The binder covers a patch of a KTSC domain-containing protein from Mesorhizobium that is made up of a strand, the aromatic face of a helix and the tail at the end of the chain. The binder is a nanobody, with its CDR3 loop lying along the strand and its CDR2 loop against the helix and tail. All structures and effects on binding here are a model's plausible estimates, not measurements.

Target sequence: MPVQKAAALEPERYTVYCADDRIEVSFWDIEQMKVRAGSNVCQFQSYTSYSNALNFAQKNFGGEGATCSC

Starting nanobody: QVQLVESGGGLVQAGGSLKVSCAASGRSISTYAMAWFRQAPGKEREFVSGIFKGGGTFYADSVKGRFTISRDNTKNTVSLQMDSLKPEDTAVYYCAAHRNGNIITLEPEQYDYWGQGTQVTVSS

Co-folded model of the target and the binder:
Amino acid sequence: MPVQKAAALEPERYTVYCADDRIEVSFWDIEQMKVRAGSNVCQFQSYTSYSNALNFAQKNFGGEGATCSC
Amino acid sequence: QVQLVESGGGLVQAGGSLKVSCAASGRSISTYAMAWFRQAPGKEREFVSGIFKGGGTFYADSVKGRFTISRDNTKNTVSLQMDSLKPEDTAVYYCAAHRNGNIITLEPEQYDYWGQGTQVTVSS
């Protein structure tokens, strides 16, 4: 299913966000993220690999769900 | 439309401190995300620190805990306080601006405006 965490069935980008003061990795772009979180969304690095995006989140913030601020 | 000018670089001994500043003109930076990059001889420019328009900050691992980025939208400046300096911090430091104030990225090519840089040299 296309919403799975697996490496993409097509080229996709996974971006590390701070959304509602929590780190989140998503394939949504920043405009889609704003639909859920309003103006409290900011963007860090993007990757073509989900595992690389998770690694970035882990190394820099302590993983998804870690506190952050825009 | 935005002009960025760095200042405050110089020679400092290891363990010392230095503050570099970036003065912006032409337009307010209040809606921009601001970042510092650095480039040592023979190396690529690398991300050092960034600050979103909302004030949230982000640091490269190599400088976390030693450097502090700040912005003053009233003075149209961004600054980088550098403490506990090491010879490995020797580089030209560049100020950069991203038009989307909610985006900080490690990729230099995504930034819209750049300064000319200021040299920081840390002697052992």

Numbering runs sequentially along each chain, without an antibody scheme. In CDR2, the binder's Phe52 rests on the target's Cys42, Phe44 and Cys70, and its Phe58 on the target's Phe44, Phe56, Asn60 and Phe61. CDR3 hydrogen bonds to the target's Gln43 and Gln45. Every edit is in the binder, and each mutant is built on and compared with the reference, the best design so far.

If F52Y, G54Y, F58L and I103L are made together, the binder is predicted to bind far worse. The mutant has no reliable pose, so its contacts cannot be read. The edits alter both large CDR2 rings, add bulk near the target's Cys70 and reshape the side chain on its Gln43, and none can be blamed individually.

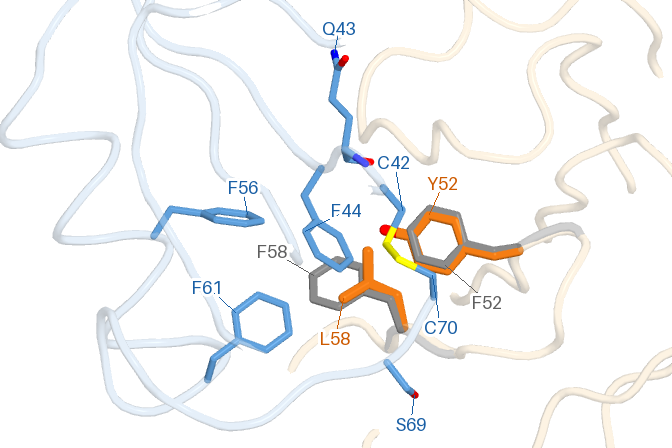
F58L and F52Y laid onto the reference pose near the target's Cys42, Phe44, Phe56 and Phe61, with old side chains gray, new ones orange and target residues blue. Here and below, any dashes link polar atoms that lie close in one sampled model; the text counts only contacts that most of the models share.

Our model suggests that G56R greatly hinders recognition of the target. The binder's Gly56 forms a backbone hydrogen bond with the target's Cys70, whereas the arginine mutant cannot be placed with confidence. A long, charged side chain probably suits this close, largely nonpolar spot poorly.

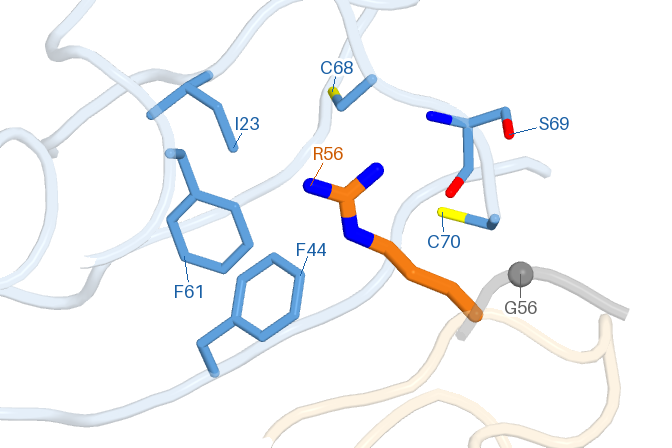
G56R beside the target's Ile23, Phe44, Phe61 and Cys70.

In silico, the N102L mutant's affinity improves over the reference. Like asparagine, leucine touches the target's Cys42 and bonds to Gln43 through its backbone, but it also reaches Ile30, while the binder's Leu106 gains contact with Gln45. A nonpolar side chain likely makes a better neighbor for Ile30 than an amide does. This mutant becomes the reference.

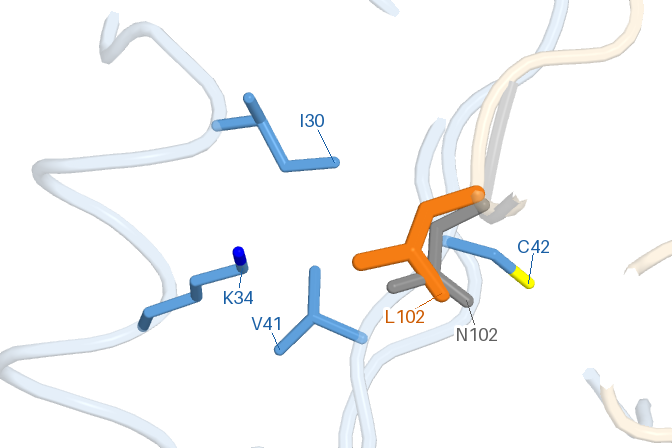
N102L with the target's Ile30, Lys34, Val41 and Cys42.

Swap in F52V and the nanobody ends up a far weaker predicted binder. The ring spanned the target's Cys42, Phe44 and Cys70, and with valine the model settles on no trustworthy pose. Shrinking this residue alone may leave that surface underfilled.

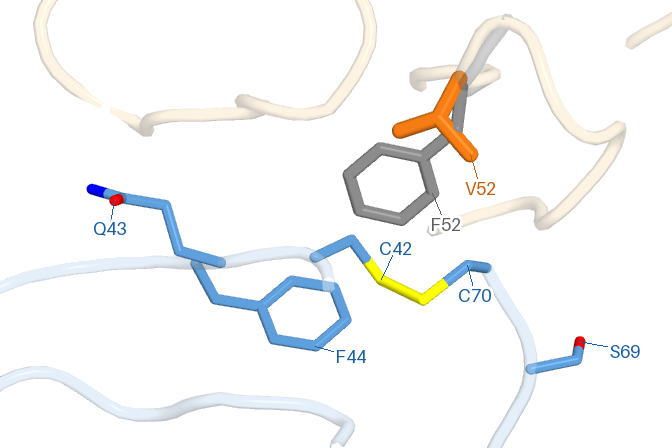
F52V laid onto the reference pose near the target's Cys42, Phe44 and Cys70.

For F58L, the prediction is weaker binding than the reference. Leucine still meets the target's Phe44, Phe56 and Asn60 but loses Phe61, while the binder's Phe52 picks up Gln43. In this setting, the smaller side chain seems to cover the aromatic cluster less completely.

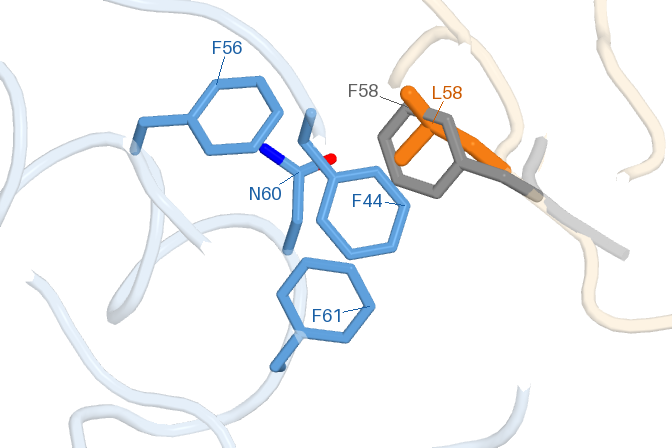
F58L against the target's Phe44, Phe56, Asn60 and Phe61.

If I104S is made, the binder is expected to bind far worse, and its placement becomes uncertain. The binder's Ile104 bonds to the target's Gln43 through its backbone, which serine could also do, so that contact does not explain the loss. A branched, nonpolar side chain may help hold this stretch in an extended shape.

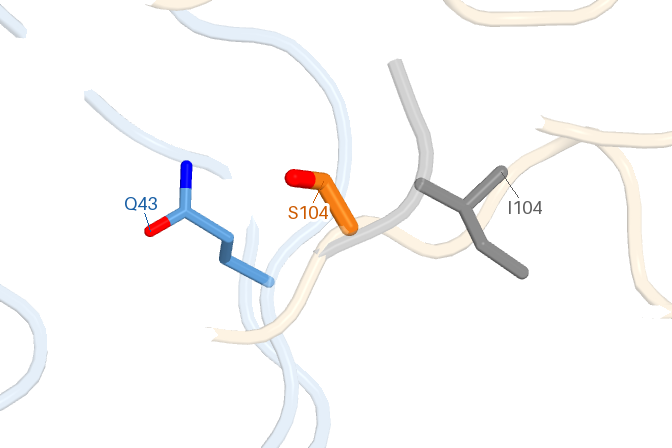
I104S next to the target's Gln43.

Our model suggests that F52E strongly impairs recognition, with no dependable pose emerging. Glutamate would bring a negative charge to where the ring lay on the target's Cys42, Phe44 and Cys70. Shielding a charge from water without an opposite charge to pair with is usually costly.

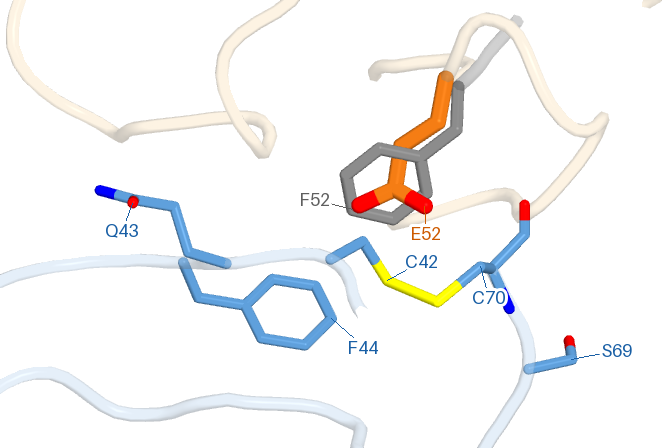
F52E laid onto the reference pose near the target's Cys42, Phe44 and Cys70.

In silico, the G55S mutant's affinity falls far below the reference. The binder's Gly55 only grazes the target's Cys70, which says little about why the serine mutant fails to dock convincingly. Serine may restrict the loop while offering little nonpolar surface in return.

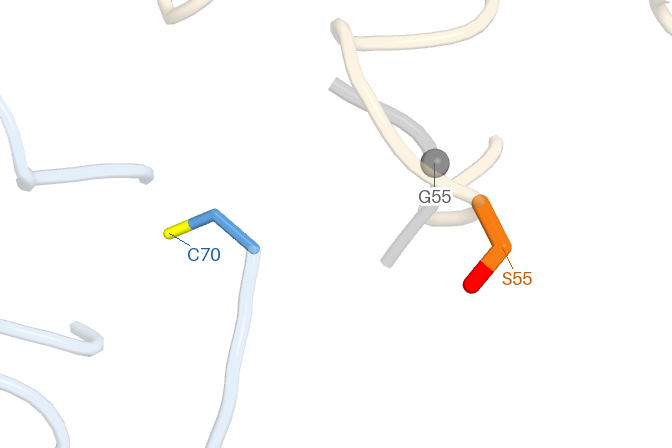
G55S next to the target's Cys70.

Swap in F52N and the modelled binding ends up much weaker, again without a credible pose. Asparagine is uncharged, so charge is not the only problem at this position. The target's Cys42, Phe44 and Cys70 apparently need nonpolar cover that a small amide cannot give.

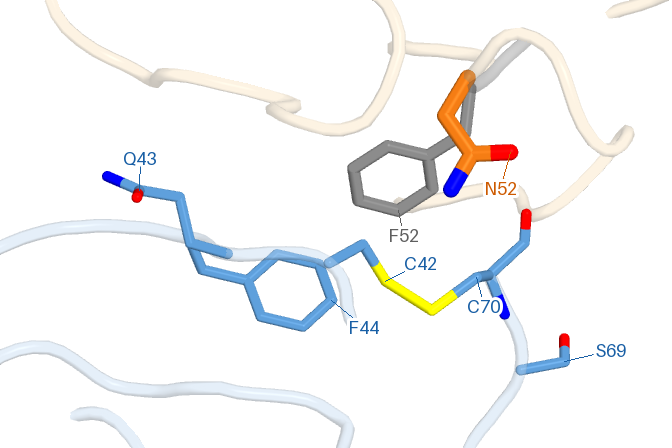
F52N laid onto the reference pose near the target's Cys42, Phe44 and Cys70.

For F58Y, the predicted result is a large drop in binding. Tyrosine adds only a hydroxyl, yet the model can no longer position the binder with confidence. Among the target's Phe44, Phe56 and Phe61, that group may lack both room and a hydrogen bond partner.

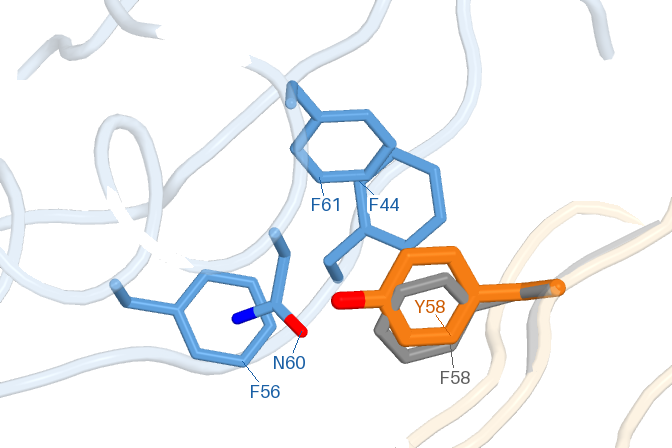
F58Y laid onto the reference pose near the target's Phe44, Phe56, Asn60 and Phe61.

If F52V, G55I, F58L and I104V are made together, the binder is predicted to bind better. Val52 keeps the target's Cys42 and Cys70 but gives up Phe44, which Val104 now touches while retaining its backbone bond to Gln43. Ile55 rests on the target's Ser69 and adds a backbone bond to Cys70. Leu58 this time reaches Phe61 as well as Phe44, Phe56 and Asn60.

Elsewhere, the binder's Asp61 gains a salt bridge with the target's Lys59, and its Lys64 trades a bond to the backbone of Asn60 for another to the same residue. The binder's Thr105 loses its bond to Gln45, and Leu106 leaves the target's Phe56. F52V and F58L each hurt alone, so the edits appear to depend on one another, perhaps by letting the binder settle differently. No single edit earns the credit, and all four pass into the new reference.

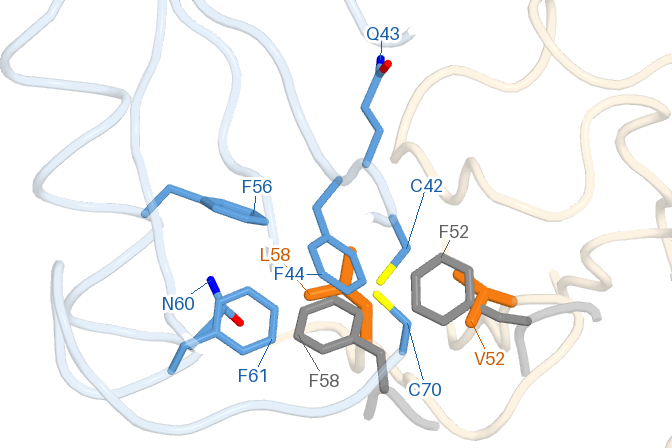
F58L and F52V with the target's Cys42, Phe44, Phe56, Phe61 and Cys70.

Our model suggests that I103V greatly hinders recognition. Valine touches the target's Gln43 just as isoleucine does, so the contacts leave the loss unexplained. The missing carbon may matter for a close fit.

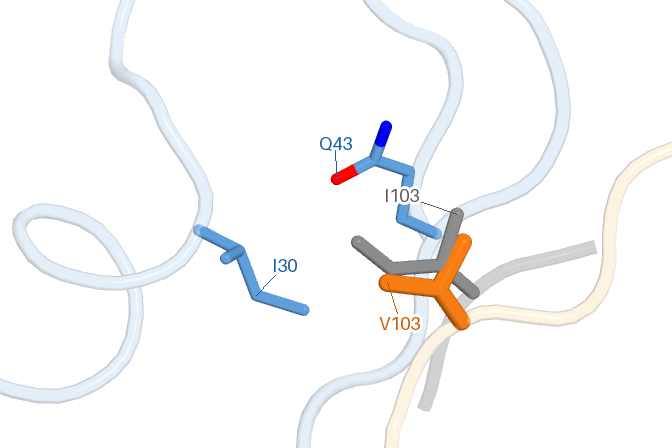
I103V with the target's Ile30 and Gln43.

In silico, the I55Q mutant's affinity declines steeply from the reference. Glutamine preserves the backbone bond to the target's Cys70 but no longer lies on Ser69, and the salt bridge from the binder's Asp61 to the target's Lys59 disappears. Together with the serine result, this suggests that polar side chains serve position 55 poorly.

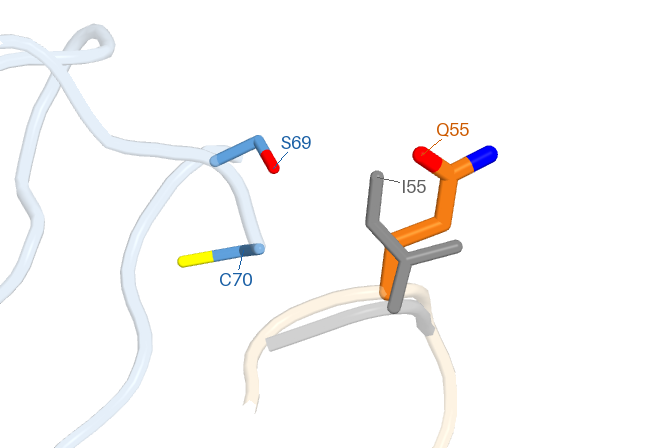
I55Q beside the target's Ser69 and Cys70.

Swap in G54M, L102V, I103N and T105Y, and the nanobody is predicted to be a far weaker binder, with no convincing pose. The edits shorten the residue on the target's Ile30 and Cys42, make the one on Gln43 polar, and add bulk at two lightly touching positions. Their effects cannot be separated.

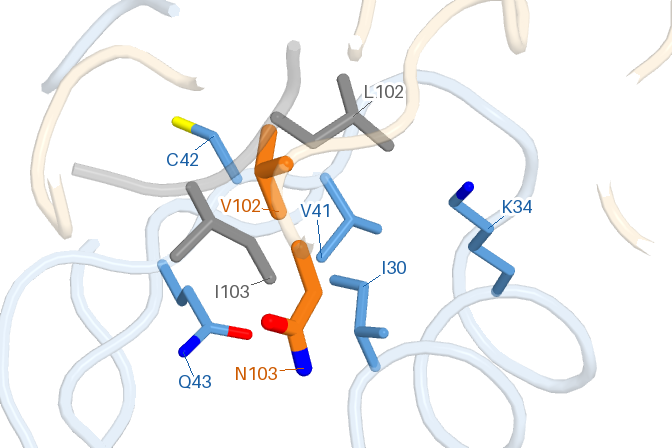
L102V and I103N near the target's Ile30, Val41, Cys42 and Gln43.

For G56A, the prediction is much stronger binding than the reference. Alanine keeps the backbone bond to the target's Cys70 and adds snug contact with Phe44 and Cys70, while the binder's Val52 loses touch with Cys42 and Cys70. The methyl group probably fills a small nonpolar gap and may also steady the loop. This mutant becomes the reference.

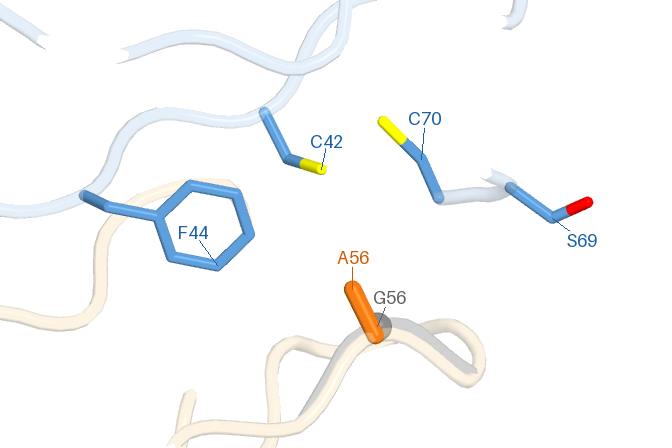
G56A with the target's Cys42, Phe44, Ser69 and Cys70.

If A56F is made, the binder is expected to bind far worse. The ring retains alanine's contacts and reaches the target's Cys18, Ile23, Cys42, Phe61, Cys68 and Ser69 as well. More contact need not mean a better fit: given the arginine result, a large side chain here probably crowds the target.

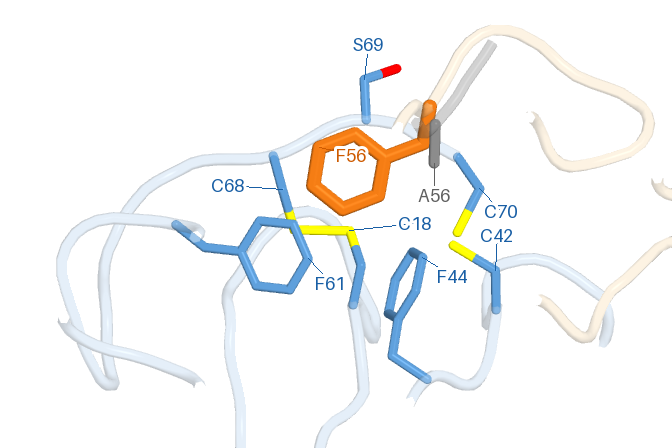
A56F among the target's Cys18, Cys42, Phe44, Phe61, Cys68 and Cys70.

Our model suggests that L58N severely weakens recognition, leaving the pose in doubt. Asparagine is close to leucine in size, but its polar amide is likely a poor partner for the target's Phe44, Phe56 and Phe61.

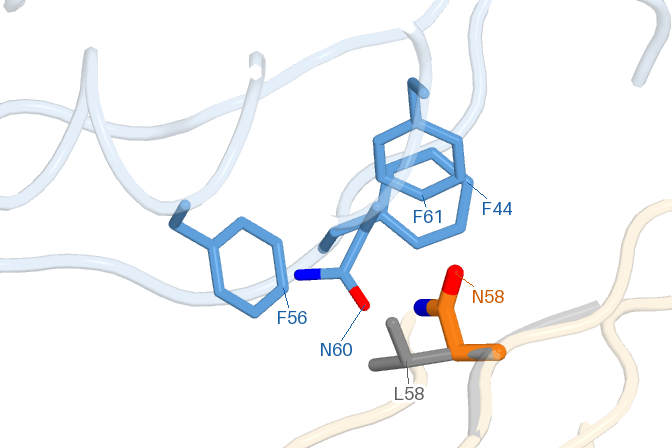
L58N laid onto the reference pose near the target's Phe44, Phe56, Asn60 and Phe61.

In silico, the L58F mutant's affinity drops far below the reference, and no reliable pose is found. Phenylalanine outperformed leucine on the same aromatic cluster earlier, when the binder had Phe52, Gly55, Gly56 and Ile104. With those neighbors changed, the ring may no longer fit, so a preference found in one background needs retesting in another.

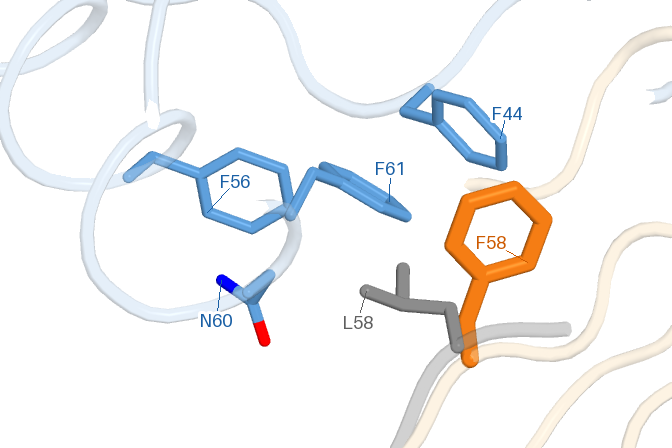
L58F laid onto the reference pose near the target's Phe44, Phe56, Asn60 and Phe61.

The best design overall carries F52V, G55I, G56A, F58L, N102L and I104V. It has a confidently modelled interface and is predicted to bind far better than the starting nanobody.

Final sequence: QVQLVESGGGLVQAGGSLKVSCAASGRSISTYAMAWFRQAPGKEREFVSGIVKGIATLYADSVKGRFTISRDNTKNTVSLQMDSLKPEDTAVYYCAAHRNGLIVTLEPEQYDYWGQGTQVTVSS

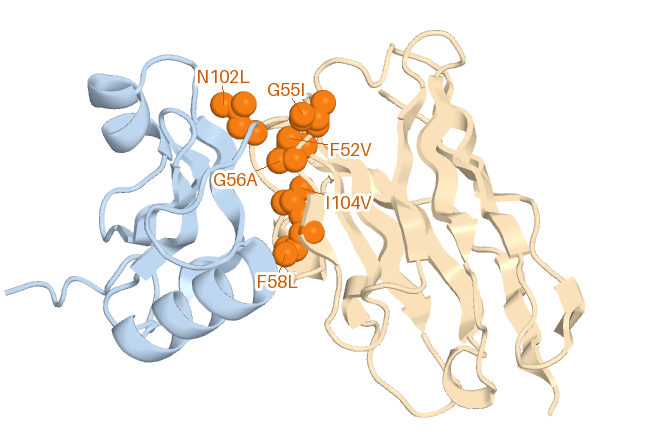
The whole final complex, with the target pale blue, the binder pale orange and side chains that differ from the start as orange spheres.

Against this target, the predictions favor backbone hydrogen bonds flanked by nonpolar side chains of closely matched size. In CDR2, the binder's Ile55 and Ala56 both bond to the target's Cys70, with isoleucine covering Ser69 and the small alanine meeting Phe44. Position 58 needs a nonpolar side chain for the target's Phe44, Phe56 and Phe61: leucine in the final setting, phenylalanine in the earlier one.

In CDR3, the predictions favor Leu102 on the target's Ile30, Ile103 on Ile30 and Gln43, and a branched nonpolar residue at 104, with the backbones of 102 and 104 bonding to Gln43. Polar contacts complete the modelled interface, from the binder's Leu106 backbone and Glu107 to the target's Gln45, and from its Asp61 and Lys64 to the target's Lys59 and Asn60, respectively.

The predictions argue against polar side chains at binder positions 52, 55, 58 and 104, large ones at 56, and shortening Ile103. They also disfavor shrinking Phe52 by itself, since valine succeeds there only alongside other edits.